Interviewer: The target is a DUF4214 domain-containing protein from Paenibacillus.

Target sequence: MNIAAKLHKIVLLEDREFISELYRSILDREVDEEGMKHHLRELGKGTPKHGIVIATLQADEALRLYAHSSLSGKAENGGSKVSGALRRIFDMKHEPFVHSLYRDLLCREPDQPAYAGYVDSLNRGKSKFSVFARFVSSSEFESLLALDKYAFARRALDQLILSFYK

Starting binder: NKKKEKKLEKIPGIILLAKILIEEIKKKHEKIIKVVENGGDDDDDDDDELYEKYKNFTIEEIRQLGEDSIEDTEEVAEYLIEDALDQLN

Predicted structure:
Amino acid sequence: MNIAAKLHKIVLLEDREFISELYRSILDREVDEEGMKHHLRELGKGTPKHGIVIATLQADEALRLYAHSSLSGKAENGGSKVSGALRRIFDMKHEPFVHSLYRDLLCREPDQPAYAGYVDSLNRGKSKFSVFARFVSSSEFESLLALDKYAFARRALDQLILSFYK
Amino acid sequence: NKKKEKKLEKIPGIILLAKILIEEIKKKHEKIIKVVENGGDDDDDDDDELYEKYKNFTIEEIRQLGEDSIEDTEEVAEYLIEDALDQLN
């Protein structure tokens, strides 16, 4: 839930603040003038904020931060940021990595058949980033970020309660 | 006004629910640890299912899952409380 909640709070920000926090939290940097203009134009054309978040999470710049980065330099910068949380998750073994994708991105416990399938694919050599990309490009993740504040919290609560019955 | 008072009246219930869920999370993860330590040898179908799900986790990883679930529950409660308080202004 940690990552999805951070991203959901960012999606609720006004346009310029949204873009600034998007870059600070996901990319560990300030947005430049060109990036600000580009994203403001996207928003003006009707691109939803959650769509910009999903695209940014899968950008090559973001990949370099979580999948291929040295821990020494980035650990100093990222304690409360999305990028820092993702670096921690990408450092995990396969089972806790997949479990964390369900918990932190989808705000729910894994369903056992899909969980086992992702773990098996990683054990056969599929990259962690490729599995991560599947989660952030899913309609479930997109729908979660599109919820209003109460609906987001209610959905997460319902999933916690359901976890005790299965 | 009455709408604001009604939303504020929900806050004690949210706090109580979070406390109940946290206690259930603790019980669940204690059970998972016992099941993994015992190798899943039990007639209870739930214990077999828990063992298969968590057998490849270390005990420390299972404890971390429990702590993470407690943090998630606290964050859900915080979201609901913030929503109730935002309606007061």

Designer: Every structure and binding change here comes from computation, not laboratory measurement.

Interviewer: If we introduce p.Glu24Asp and p.Tyr79His, should we expect the binder to improve?

Designer: No, expect a steep decline. Before the swaps, the binder's Glu24, in helix 1, rests against target Phe164. Its Tyr79, in helix 3, hydrogen-bonds to the target's His8 and Ala5 backbone and touches Lys9, Lys149, Phe152 and Ala153. Both replacements are shorter and may lose that reach, but no reliable pose emerges to check.

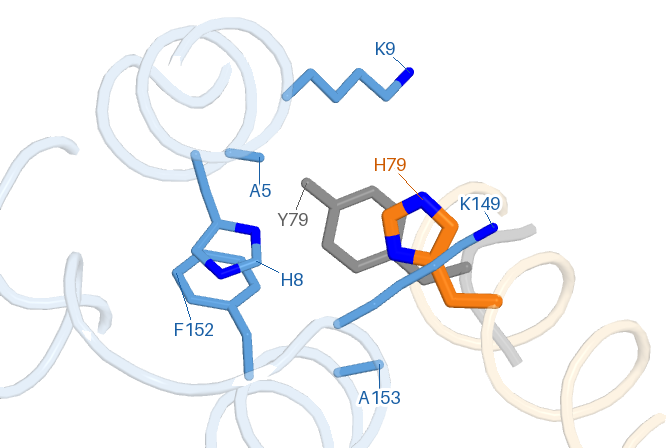
Binder p.Tyr79His near target Ala5, His8 and Lys9, with the old side chain gray, the new orange and target residues blue. Throughout, dashed lines are the polar contacts of just the one model drawn; a bond that most other predictions lack is treated as absent in the text.

Interviewer: Would it bind better or worse after p.Lys28Met, p.Glu61Arg and p.Leu80Phe?

Designer: Much worse, the prediction says, with no dependable placement. Binder Lys28 hydrogen-bonds to the backbone of target Ser163, which methionine's side chain cannot do. In helix 3, Glu61 only grazes target Lys93 and Pro96, while Leu80 sits against Tyr150 and Ala153, where a ring might be crowded.

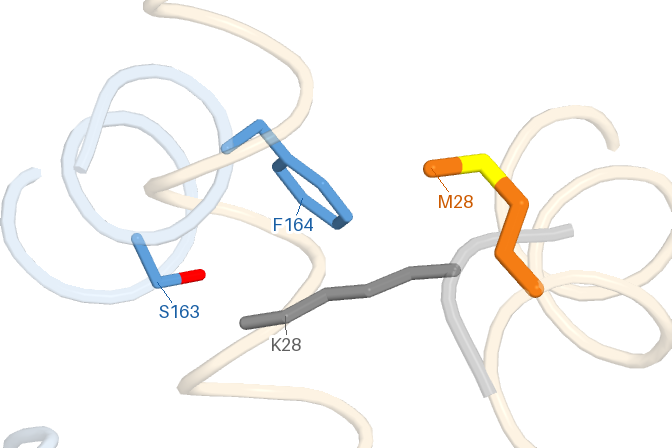
Binder p.Lys28Met, laid onto the earlier pose, beside target Ser163 and Phe164.

Interviewer: How would you classify the effect of p.Glu24Gln, p.Asn56Gly and p.Phe57Lys on binding?

Designer: Sharply decreased, as modelled, and the pose is uncertain. The binder's loop residues Asn56 and Phe57 both touch target Glu95, and the ring also covers Pro96 and His99. Removing that nonpolar cover may hurt, though the swap at 24 could contribute.

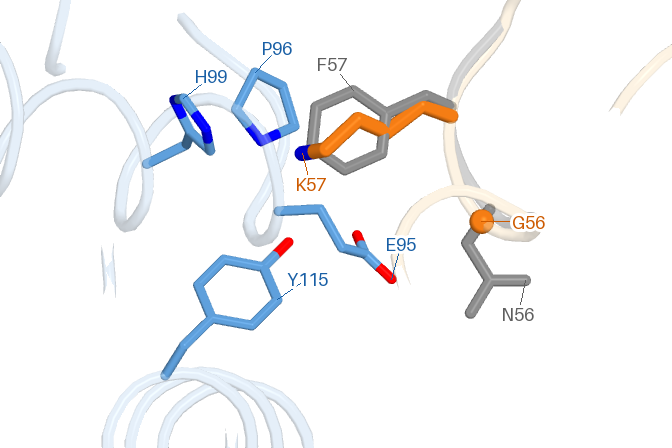
Binder p.Phe57Lys and p.Asn56Gly, laid onto the earlier pose, near target Glu95, Pro96 and His99.

Interviewer: Should we expect improvement from p.Glu24Ile, p.Glu61Leu and p.Asp72Met?

Designer: No, expect a large drop, without a trustworthy complex. Three binder acids become nonpolar, including Asp72 in helix 3, which forms a salt bridge with target Arg103. Methionine cannot keep that pairing, one possible cause.

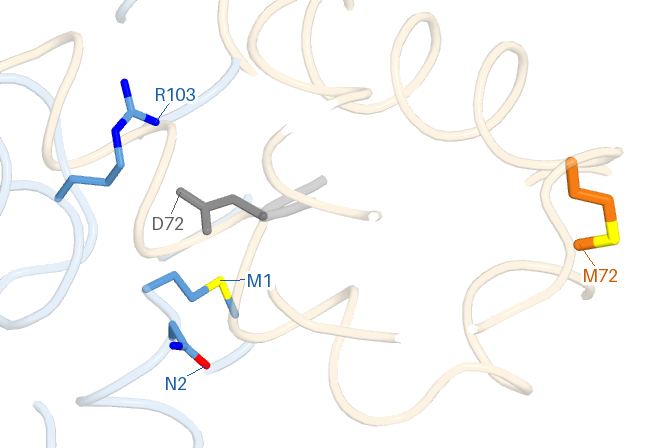
Binder p.Asp72Met, laid onto the earlier pose, near target Met1 and Arg103.

Interviewer: Better or worse after p.Glu24Lys, p.Glu49Asp and p.Glu61Gln?

Designer: Neither, predicted binding is similar, so the running best stays. Binder Lys24 touches target Phe164 as glutamate does, suggesting that chain length matters more than charge there. Position 49, in helix 2, has no lasting contact either way, and Gln61 settles against target Pro96.

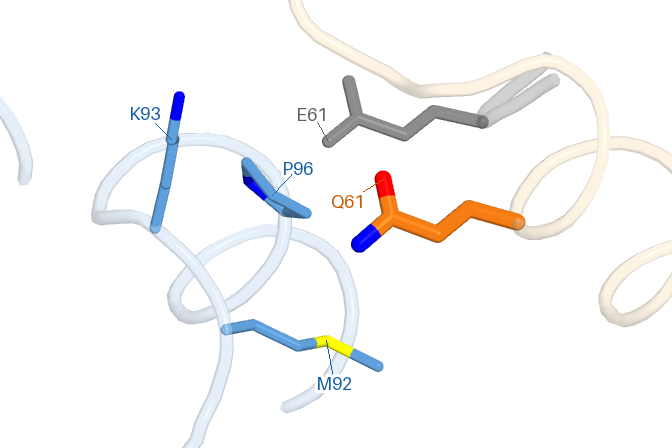
Binder p.Glu61Gln near target Met92, Lys93 and Pro96.

Interviewer: How do you classify binding with p.Glu49Tyr, p.Phe57Val and p.Tyr79Leu?

Designer: Decreased, in the prediction, and the binder shifts. Its Tyr49 takes over target Pro96 and His99, while Val57 moves to Arg88. Leu79 touches target Lys149 and Tyr150 without tyrosine's hydrogen bonds. Helix 1 gains contacts with target Leu160 and Ile161 but loses those from Ile25 to Phe164 and Lys28 to Ser163. Apparently the gains don't compensate.

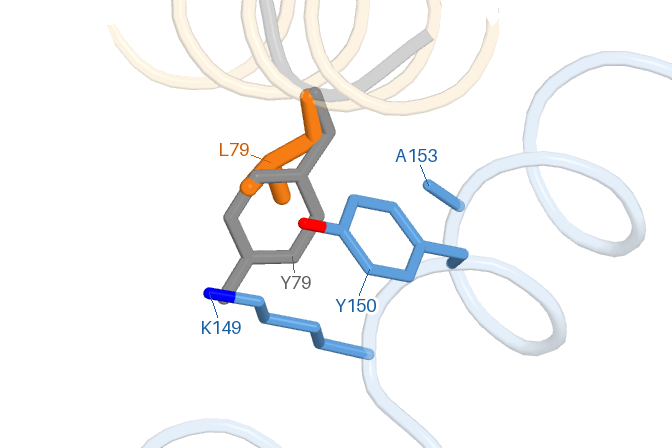
Binder p.Tyr79Leu near target Lys149, Tyr150 and Ala153, with the old binder laid onto the new pose.

Interviewer: If we introduce p.Leu21Asp and p.Asn56His, should the binder improve?

Designer: No, expect a severe decline, with no convincing pose. Binder Leu21, in helix 1, lies against target Phe164, and burying a charge beside that ring is probably costly. The loop's contact with target Glu95 may suffer too.

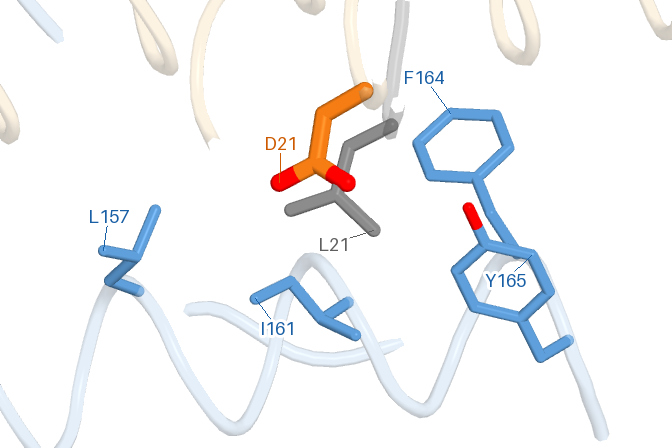
Binder p.Leu21Asp near target Leu157, Ile161 and Phe164.

Interviewer: Would binding be better or worse after p.Leu65Val and p.Tyr79Phe?

Designer: Far worse, by prediction. Binder Val65, in helix 3, keeps leucine's contact with target His99 and adds Arg103. Phe79 still touches target Lys9, Lys149 and Ala153, but loses Phe152 and the hydrogen bonds to Ala5 and His8. Losing a polar group there may matter, as may valine's weaker preference for helices.

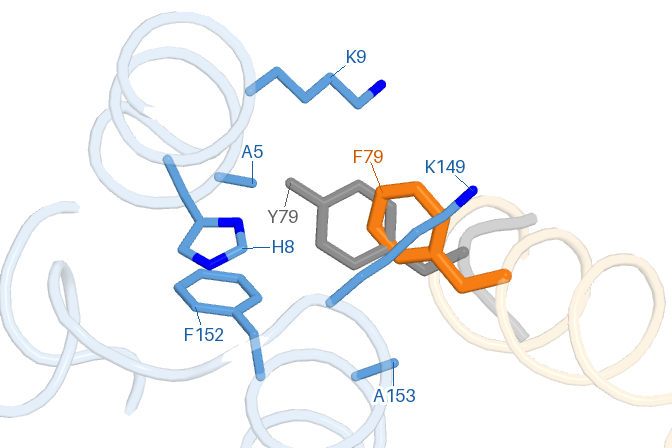
Binder p.Tyr79Phe among target Ala5, His8, Lys9 and Lys149.

Interviewer: Classify the effect of p.Glu49Gly, p.Asn56Arg and p.Glu61Met.

Designer: Greatly decreased in the model, which finds no credible arrangement. Of these binder residues, only Asn56 has a firm contact, with target Glu95, so contacts explain little. Glycine might loosen helix 2.

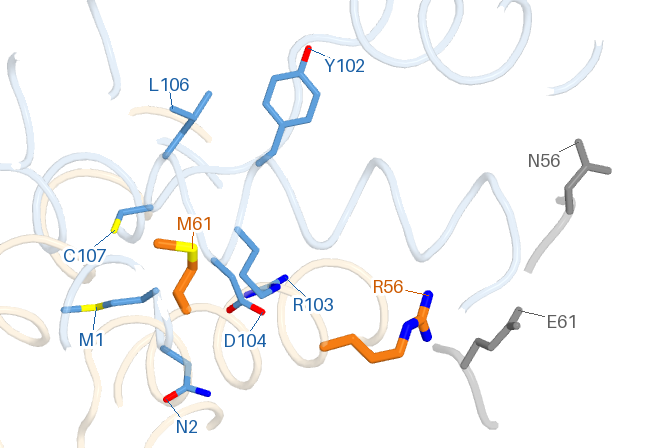
Binder p.Glu61Met and p.Asn56Arg, laid onto the earlier pose, with target Met1, Tyr102, Arg103 and Asp104.

Interviewer: Should we expect improvement from p.Ile25Phe and p.Tyr79Asp?

Designer: Yes, improvement is expected, and this becomes the running best. Binder Phe25, in helix 1, keeps target Phe164 and also reaches Leu160, covering more nonpolar surface. Asp79 trades tyrosine's packing and hydrogen bonds for a salt bridge with target Lys9, so the ring is dispensable here. Elsewhere, binder Glu61 meets target Pro96 and Asp68 bonds to the Met1 backbone, while Asp86 loses its bridge to Lys149. Either swap could supply the gain.

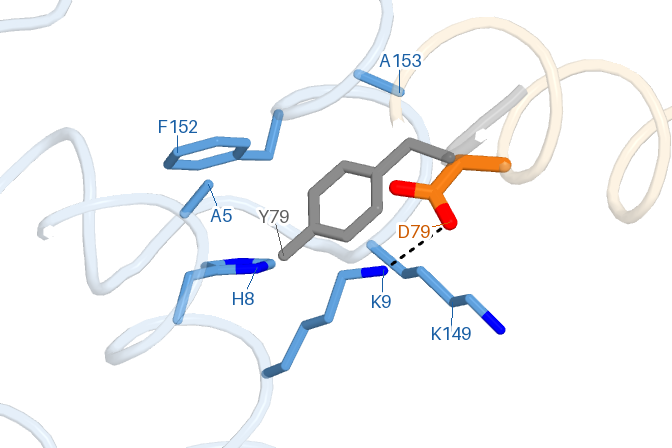
Binder p.Tyr79Asp near target His8, Lys9 and Lys149.

Interviewer: From there, better or worse after p.Glu61Arg and p.Glu82Asp?

Designer: Much worse, it is predicted, with the placement in doubt. In the running best, Glu61 touches target Pro96, and Glu82, in helix 3, pairs with target Lys149. Aspartate may fall short of that lysine, and arginine may be unwelcome near the target's Lys93.

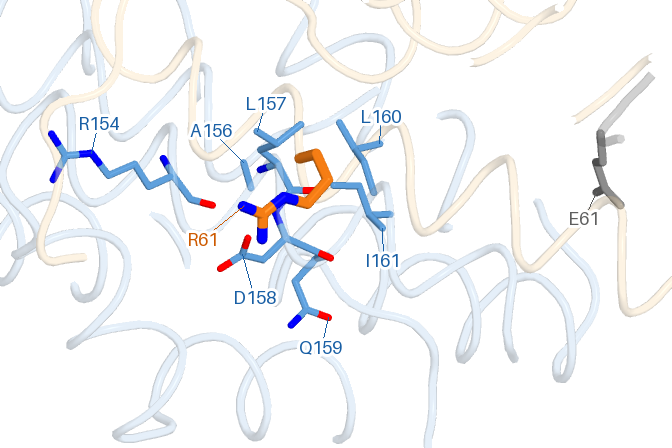
Binder p.Glu61Arg, laid onto the earlier pose, with target Arg154, Leu157, Asp158 and Ile161.

Interviewer: How would you classify p.Lys28Arg with p.Glu75Asp?

Designer: Essentially unchanged, as computed, so neither is kept. Binder Arg28 retains target Phe164 and the backbone bond to Ser163, adding one to Lys166. In helix 3, the shorter Asp75 loses glutamate's salt bridge with target Lys6. The effects may cancel, or both be small.

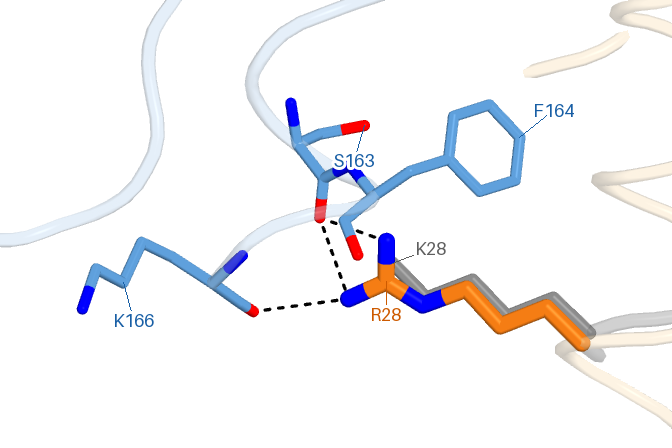
Binder p.Lys28Arg beside target Ser163, Phe164 and Lys166.

Interviewer: If we introduce p.Lys28Arg, p.Glu49Lys and p.Asp83Tyr, should we expect improvement?

Designer: Yes, expect a gain, and all three enter the running best. Binder Tyr83, in helix 3, touches target Tyr150 as aspartate does, but a ring plausibly offers more surface. Arg28 stays on target Phe164 while losing the Ser163 bond, and position 49 still has no stable partner. The contacts don't settle which swap helps.

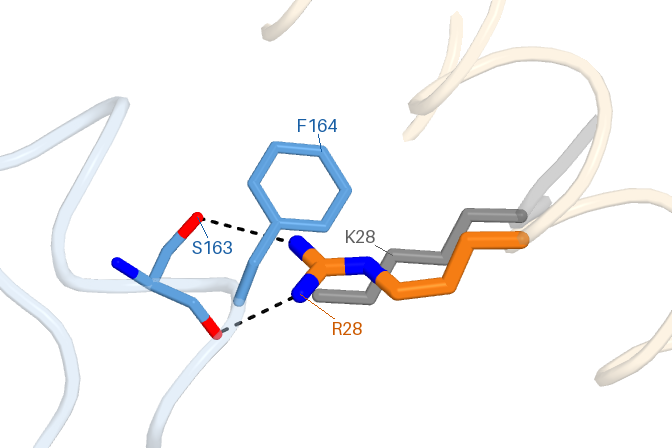
Binder p.Lys28Arg beside target Ser163 and Phe164.

Interviewer: Better or worse after p.Arg28Phe, p.Ser69Gln and p.Tyr83Asp?

Designer: Worse, according to the prediction. Binder Phe28 only brushes target Phe164, where arginine rests firmly. In helix 3, Gln69 touches target Arg103 but loses serine's hydrogen bond to it. Asp83 still meets target Tyr150, without a ring. Each could cost something.

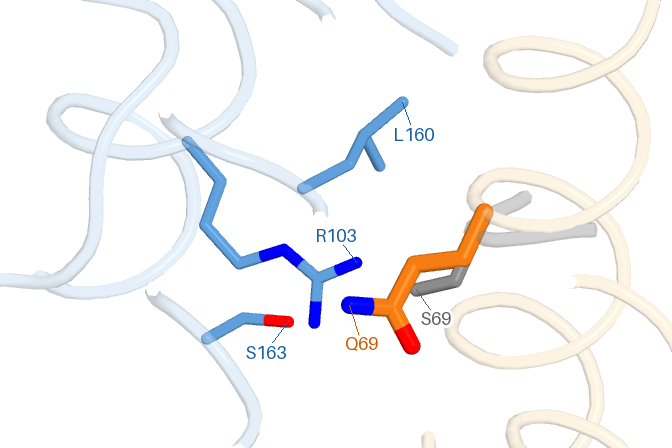
Binder p.Ser69Gln near target Arg103, Leu160 and Ser163.

Interviewer: Classify the effect of p.Phe25Trp, p.Phe57Ala and p.Glu61Lys.

Designer: Strongly decreased, as modelled, with no reliable pose. Tryptophan may be too bulky where binder Phe25 meets target Leu160 and Phe164. Alanine removes the ring covering target Pro96 and His99, and lysine reverses the charge beside Pro96.

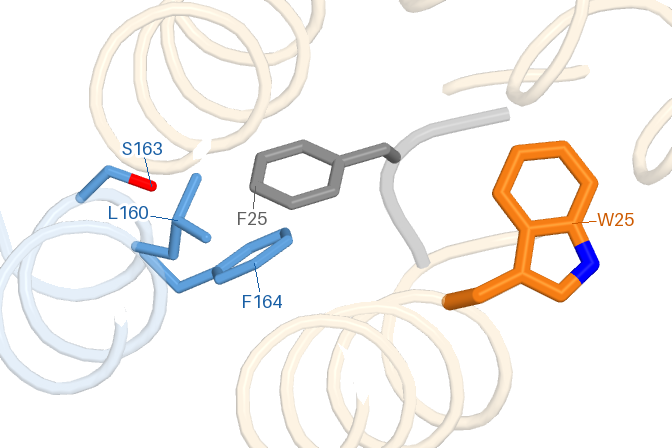
Binder p.Phe25Trp, laid onto the earlier pose, near target Leu160, Ser163 and Phe164.

Interviewer: Which design is best overall?

Designer: The one from step 13, carrying p.Ile25Phe, p.Lys28Arg, p.Glu49Lys, p.Tyr79Asp and p.Asp83Tyr. It is predicted to bind far better than the start, with a confidently modelled interface.

Final binder: NKKKEKKLEKIPGIILLAKILIEEFKKRHEKIIKVVENGGDDDDDDDDKLYEKYKNFTIEEIRQLGEDSIEDTEEVAEDLIEYALDQLN

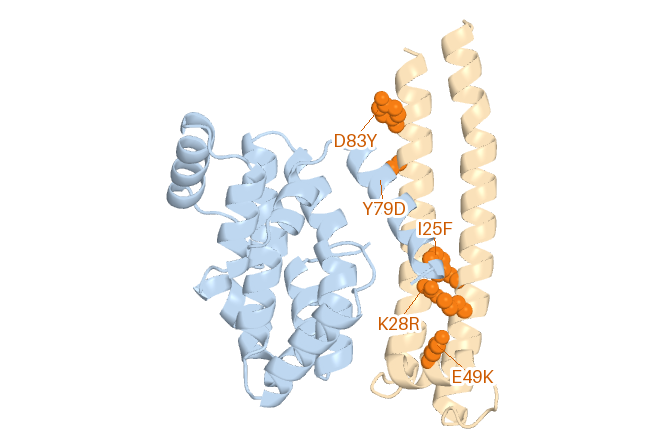
The final complex, with the target pale blue, the binder pale orange and side chains differing from the start as orange spheres.

Interviewer: What does this target want from a binder?

Designer: The predictions favor nonpolar cover for the target's Leu157, Leu160, Ile161 and Phe164, supplied by binder Leu17, Leu21 and Phe25 and flanked by long charged side chains at 24 and 28. Binder Val76, Leu80 and Tyr83 extend that cover over target Ala156, Ala153 and Tyr150. On another patch, binder Phe57 and Leu65 cover target Pro96, His99 and Arg103.

They also favor matched polar partners: binder Asp79 and Glu82 for target Lys9 and Lys149, Lys53 for Glu109, Asn56 for Glu95 and Ser69 for Arg103.

Designs fare worse with a charge at binder position 21, tryptophan at 25, no ring at 57, a basic or nonpolar residue at 61, or a nonpolar one at 72 or 79. Since every step combines swaps, those cautions remain inferences.